Substitutions in a minibinder against homoarginine-6-hydroxylase 2-ODD-C23.2

The target was homoarginine-6-hydroxylase 2-ODD-C23.2 from Arabidopsis thaliana.

Target sequence: MVIYHRKVVFTYVRAKRFYHFLNIEMVTDFKSLLPVIDISPLLAKCDDFDMAEDAGVVEVVGKLDRACRDVGFFYVIGHGISDDLINKVKEMTHQFFELPYEEKLKIKITPTAGYRGYQRIGVNFTSGKQDMHEAIDCYREFKQGKHGDIGKVLEGPNQWPGNPQEYKDLMEKYIKLCTDLSRNILRGISLALGGSPYEFEGKMLRDPFWVMRIIGYPGVNQENVIGCGAHTDYGLLTLINQDDDKTALQVKNVDGDWIPAIPIPGSFICNIGDMLTILSNGVYQSTLHKVINNSPKYRVCVAFFYETNFEAEVEPLDIFKEKHPRKETSQVAKRVVYGQHLINKVLTTFANLVENS

Starting binder sequence: DERVKRLIEFAEELLKEAEELIKNGDLEEAIKAAEWLLLEVKYLIFLARMLMEQGDLEAARRLLQLATELINLAQEIVDLALKLNPDSEEAKRLLEEVKKLIDRLEQLLEEIKN

Predicted starting complex, target first:
């Protein structure tokens, strides 16, 4: 391991010097590395009272702080979720998307299904451009009436594929693990912001809503096919589990450059969202990202979005306003009601989907 | 200080909600409240330790006393749950957490005396 790392660094330095000698500017491949964070020290201590003083936790927290201040995207390793589970999620998703269209339509998205279910290729648009993907939309299930009239729109069970037969049980196990992992990463992020470990587990955050988007990108024989247009994520934290044989995800860094998120087998890609930007009082900025497909192979991406409580009125947390005051020339952030925004987005997306069918 | 005041008010609100759930016999919801009481205890302990490091021992004592009230109610809920269903894995897990938090509270209260 150390020997391979030294060889990679040495080769990079030699290549950079060669291009400089020829007066050729280095290509993006050397500028496009996202941070890789081994969070196992954080996970080993995240339930301990003294976690904030543990040397391993302090090191992880420092890496999280730098990543979130810089690009807002990073790889997570040492996360404790087995390779078998991560791969089985993708394998079963491949099996579902390979089914005939009529079989996939059996779980199509409808209002009576709570806006949960399958969406065919080509009906989604981002910023006016067609997204070349198909998807299954899933949301946290909740008891009828729990979230009032606004939540009624999203009531009902998720529509899980019946083929493969084990799909539902696998995905429910995976969702629980992703929820727990996200909570533990957020304890590290809370420490990175200078708070207690638990700042993202307060009254309006400790019973989080979640969204899962199970995405299939058809293979293409053309260059630069838009799989998903540029956007930021709305919630707190996103965990991305994707096929590892081609790079399609691109991330906009602080310099305004698009850099590729090269898949690392066995890792999650993790990024921060708009609600975390608000809660942190703007210290961490959510990051524009897009999916550009150049591969003839079908690709799967399972994105898990860790959100606030459905009823959360999201505003900067007091501790982070105190530790990270904004300049007086900044606009005071409006309180955002998470559930109202989510439902508005769901309804708008579905209306556009019907129009473009 | 205003943040400490709001924290105390929130913890007292949570305590009242949990007591009402027990009174109404809604045991499964009371178990969820016990889990959230224990999370609040962890937060109170963290803040109390910060106040002890700053030398504000009276404020730290007040937070630890509130944490003690929260954990005592959580323990009552867990004990009742185990009497009614000894095989509850959730209640067993919470009982172990209660024991760890009690030990930590006793340690911190002794440190304030010294």

All structures and binding effects below were predicted by computation rather than measured.

The F10W mutant was level with the starting design by the score. In binder helix 1, Phe10 had rested against target Lys203, and the larger indole kept that contact while reaching target Gly202. Elsewhere, binder Arg3 lost its salt bridge to target Glu322. The extra aromatic surface brought no net benefit, and the starting design remained the parent.

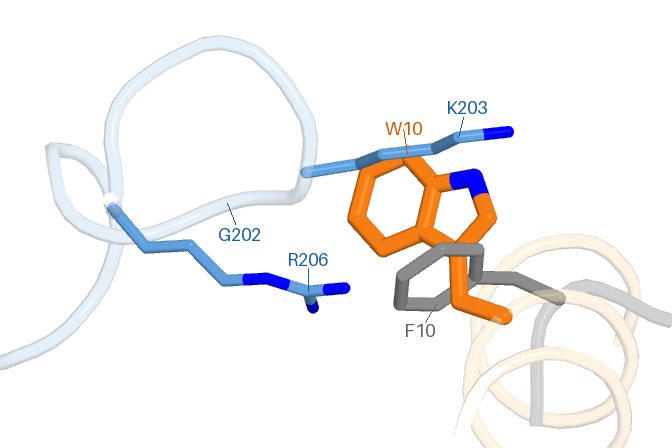
F10W beside target Gly202, Lys203 and Arg206, with the old side chain in gray, the new one in orange and target residues in blue. Dashes in these pictures mark polar contacts in a single prediction; the text follows the consensus of the predictions, so the two can differ.

Together, F10Y and E13L gave a mutant slightly superior by the score. Binder Tyr10 still lay against target Lys203 and added a hydrogen bond to target Arg206, which a phenylalanine side chain cannot form. One turn along the helix, Leu13 replaced the salt bridge to Lys203 with packing, presumably along the hydrocarbon part of the lysine. Either change could have supplied the small gain, and both were carried into the new parent.

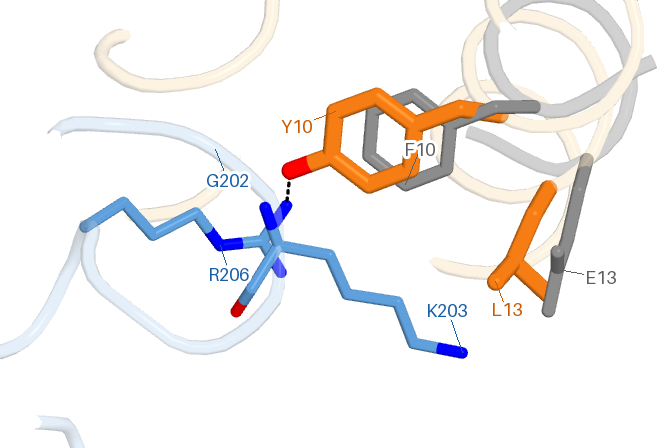
F10Y and E13L with target Gly202, Lys203 and Arg206.

Y43F was far inferior to the parent by the score and was discarded. Tyr43, in binder helix 2, had contacted target Ser196, Tyr198 and Glu199 and formed a hydrogen bond with Glu199. With phenylalanine there, the binder could not be placed reliably on the target. Because the substitution removed only a hydroxyl, that group probably helped to seat the ring against this polar loop.

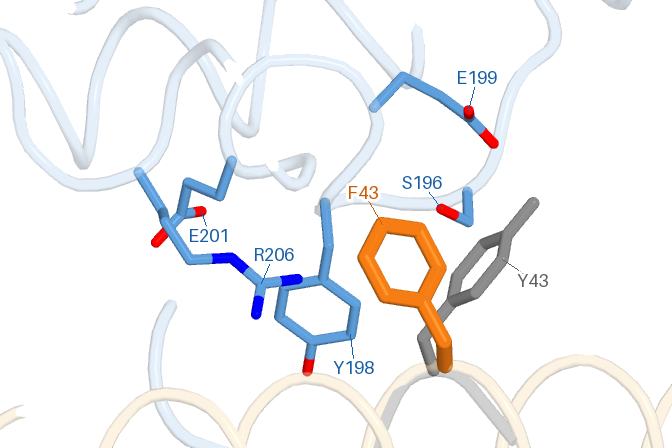
Y43F with target Ser196, Tyr198, Glu199, Glu201 and Arg206.

By the score, Y10A was comparable to the parent, which was retained. Alanine gave up the tyrosine's packing against target Lys203 and its hydrogen bond to target Arg206. Meanwhile, binder Leu14 settled against Arg206, binder Glu17 paired with Lys203, and binder Arg49 hydrogen-bonded to the backbone of target Phe49. These contacts may have compensated, and the ring at position 10 appeared dispensable in this background.

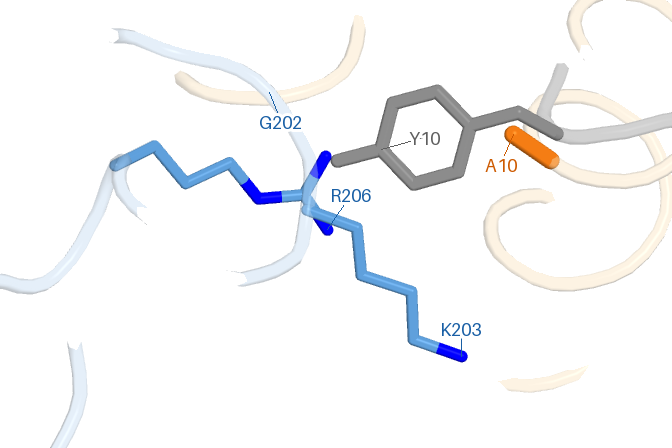
Y10A near target Gly202, Lys203 and Arg206.

Combining Y10A with L13E produced a mutant inferior by the score, and it was not kept. Binder Ala10 only grazed target Lys203, while Glu13 traded the leucine's packing for a salt bridge to that lysine. Binder Glu40 gained a salt bridge to target Arg206, but binder Tyr43 lost its packing against target Ser196 and Glu199. Since Y10A alone had been tolerated, the comparison suggested that leucine served better than glutamate at position 13 when position 10 was small.

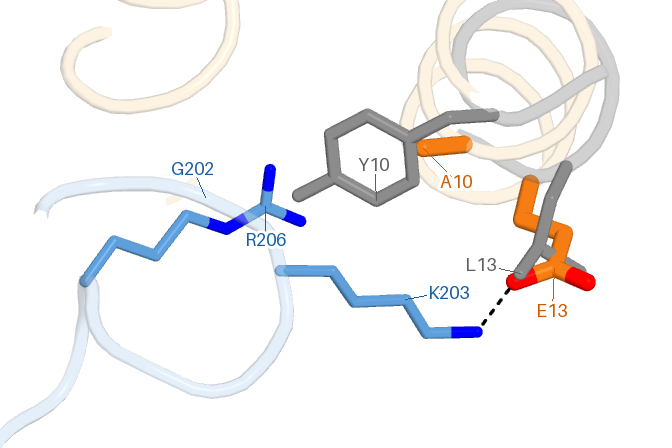
Y10A and L13E with target Gly202, Lys203 and Arg206.

The mutant carrying Y10L, L13E and A30L was also inferior by the score, leaving the parent in place. Binder Leu10 stayed against target Lys203 but could not hydrogen-bond to target Arg206, and binder Glu13 again formed a salt bridge where leucine had packed. Position 30, in helix 2, had no stable contact with the target as either alanine or leucine. Losing Tyr10 and Leu13 together may again have been costly, although an effect of A30L could not be excluded.

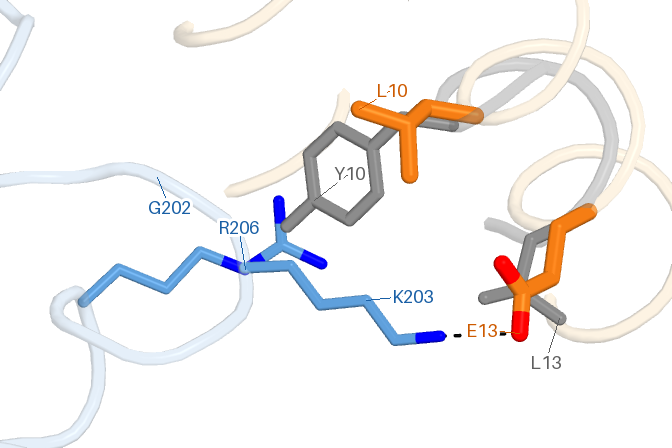
Y10L and L13E beside target Gly202, Lys203 and Arg206.

With L13E, L47Y and L101A, the binder was far superior by the score and became the parent. Leu47, in helix 2, had made no lasting contact, whereas Tyr47 reached target Ser196 and hydrogen-bonded to target Glu199, on the loop already engaged by binder Tyr43. In helix 4, Ala101 preserved the leucine's contact with target Phe49, and binder Ile45 now met that ring as well, perhaps because the smaller residue left room. Binder Glu13 exchanged packing for a salt bridge to target Lys203, this time with Tyr10 present. The added tyrosine and the repacking around Phe49 were both plausible sources of the gain, but no mutant separated the three substitutions.

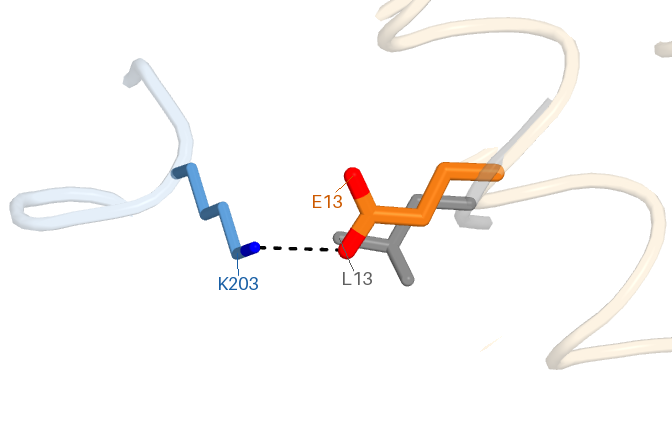
L13E next to target Lys203.

A33M, L39I and E40D, all in helix 2, left the score essentially unchanged and were not adopted. Binder Met33, like the alanine before it, made no persistent contact, and Ile39 lay against target Tyr198 and Glu201 as leucine had. Binder Asp40 formed a salt bridge to target Arg206 that Glu40 had lacked, while binder Glu17 switched from Arg206 to target Lys203. Among other shifts, binder Tyr43 lost its hydrogen bond to target Glu199. The polar contacts seemed to have been redistributed without net benefit.

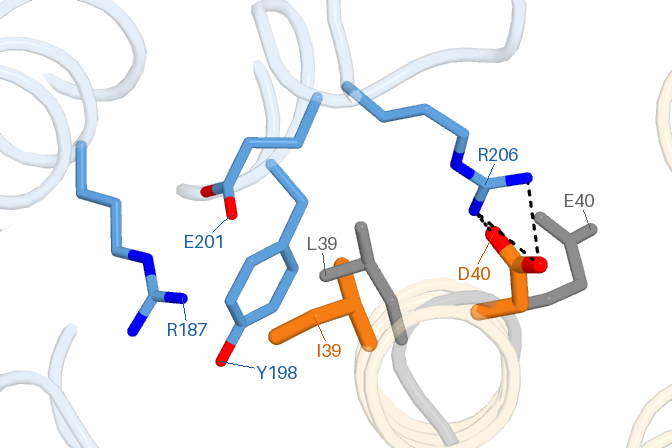
L39I and E40D with target Arg187, Tyr198, Glu201 and Arg206.

The pairing of E35D with L39I proved superior by the score, and this mutant replaced the parent. Neither glutamate nor aspartate at binder position 35, in helix 2, engaged the target steadily, and Ile39 kept the same target partners, Tyr198 and Glu201. The contacts therefore did not explain the improvement, and neither substitution was tested alone.

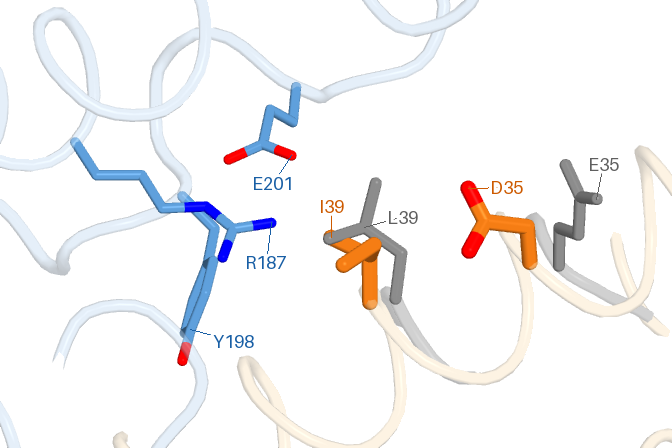
L39I and E35D shown with target Arg187, Tyr198 and Glu201.

Introducing Y10L, K42T and R49K made the binder far inferior by the score, so the parent stood. Binder Leu10 kept contact with target Lys203 but lost the hydrogen bond to target Arg206. In helix 2, Thr42 still touched target Phe49 and Tyr198 and avoided the lysine's close approach to the positive target Arg187, yet it lacked the hydrogen bond to the backbone of target Asp47. Binder Lys49 retained the arginine's salt bridge to target Glu53 and added one to target Asp50, while binder Ile39 came away from Tyr198. Other replacements of Tyr10 were tolerable in isolation, as Y10A had shown, so the loss of the long lysine at position 42 was a reasonable but unproven suspect.

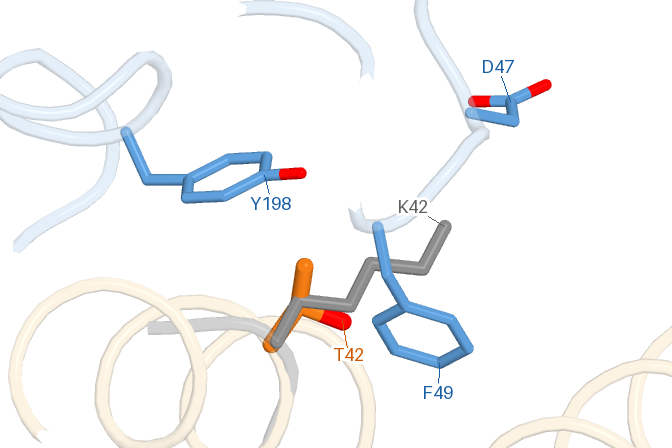
K42T among target Asp47, Phe49 and Tyr198.

I45F, in helix 2, was on a par with the parent by the score and was not carried forward. Like isoleucine, binder Phe45 leaned on target Phe49. Binder Lys100 gained contact with that ring as Ala101 lost it, and binder Ile39 no longer met target Tyr198. The larger side chain apparently rearranged this hydrophobic patch without improving it.

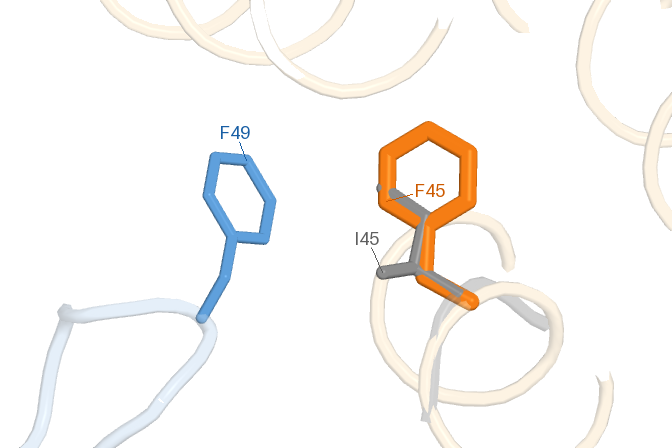
I45F beside target Phe49.

For L80A, the score was much the same as for the parent, which was again retained. Position 80, in binder helix 3, had no stable target contact before or after. Peripheral pairings shifted, with binder Asp26 replacing Glu29 as the partner of target Lys143 and binder Arg6 losing its salt bridge to target Asp318. The outcome was consistent with a position outside the interface.

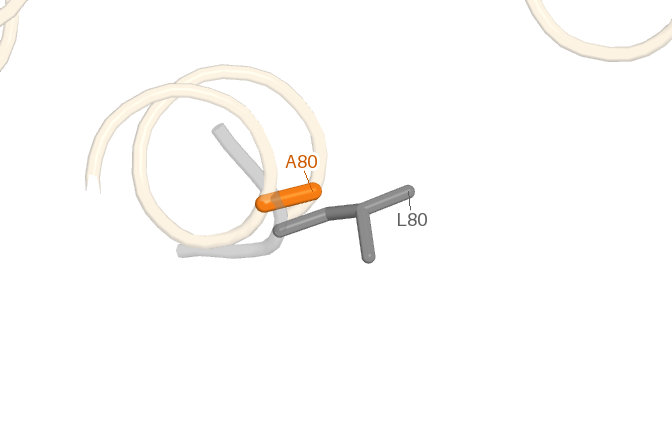
L80A, with no target residue near enough to be drawn.

The E53K mutant was neither superior nor inferior by the score and was set aside. Binder Glu53, in helix 2, had sat close to the target's own Glu53, and lysine turned this pair of like charges into a salt bridge. At the same time, binder Glu29 lost its pairing with target Lys143, and binder Tyr43 its packing against target Ser196. Those losses may have offset the new bridge, or water may have screened the charges enough that their sign mattered little.

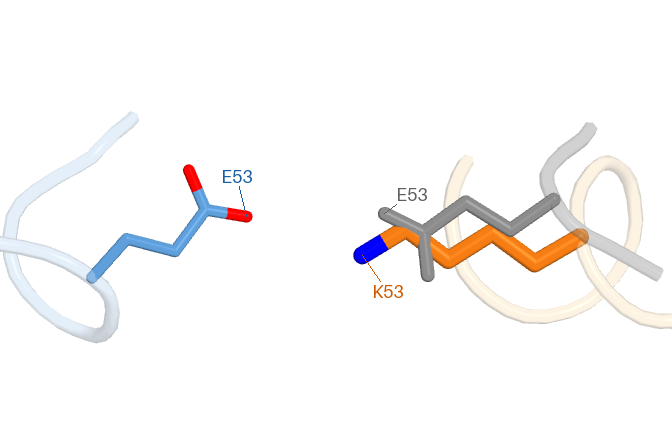
Binder substitution E53K with target Glu53.

Y10R roughly matched the parent by the score and did not replace it. Binder Tyr10 had contacted target Lys203 and hydrogen-bonded to target Arg206. Arg10 instead lay against target Gly202 and bonded to the backbone of target Tyr198, bringing its positive charge near Arg206. Binder Arg6 and Leu14 gained contacts, whereas Tyr43 lost its packing against target Ser196 and its hydrogen bond to target Glu199. Gains and losses appeared to balance.

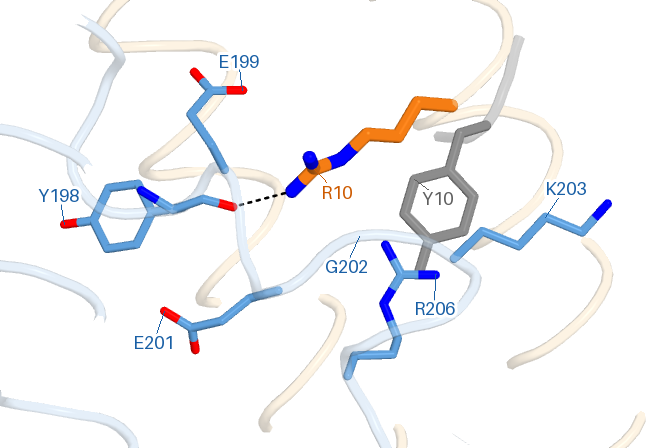
Y10R with target Tyr198, Glu199, Glu201, Gly202, Lys203 and Arg206.

The best design overall was the parent established by E35D and L39I. It differed from the start by F10Y, E35D, L39I, L47Y and L101A, with position 13 back at glutamate. It was far superior to the starting design by the score, and its interface was predicted with confidence.

Final binder sequence: DERVKRLIEYAEELLKEAEELIKNGDLEEAIKAADWLLIEVKYLIFYARMLMEQGDLEAARRLLQLATELINLAQEIVDLALKLNPDSEEAKRLLEEVKKAIDRLEQLLEEIKN

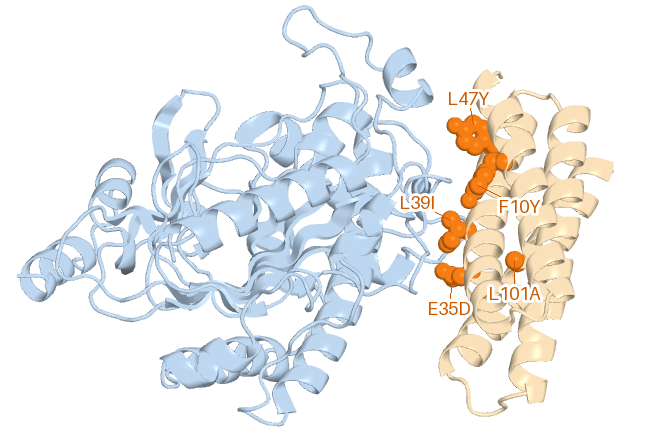
The final complex, with the target in pale blue, the binder in pale orange and the side chains that differ from the start as orange spheres.

Overall, the predictions favored a binder that laid helix 2 along the target loop from Ser196 to Asp207, using aromatic or aliphatic side chains at Trp36, Ile39, Tyr43 and Phe46. The clearest preference was for tyrosine over phenylalanine at position 43, although its hydrogen bond to target Glu199 disappeared in some mutants without penalty. Target Phe49 provided a second anchor, surrounded by binder Lys42, Ile45, Ala101 and Arg104, and position 45 accepted either isoleucine or phenylalanine. Tyrosine at 47 and a small residue at 101 accompanied the largest gain in predicted binding, but neither was isolated, and Tyr47 was not among the steady contacts of the final model.

Helix 1 met target Lys203 and Arg206 through binder Tyr10, Glu13 and Glu17, and position 10 tolerated varied side chains when changed alone. The predictions argued against removing the Tyr43 hydroxyl, against pairing alanine or leucine at position 10 with Glu13, and, less certainly, against shortening Lys42. Extra salt bridges at binder positions 40, 49 or 53 did not coincide with stronger predicted binding.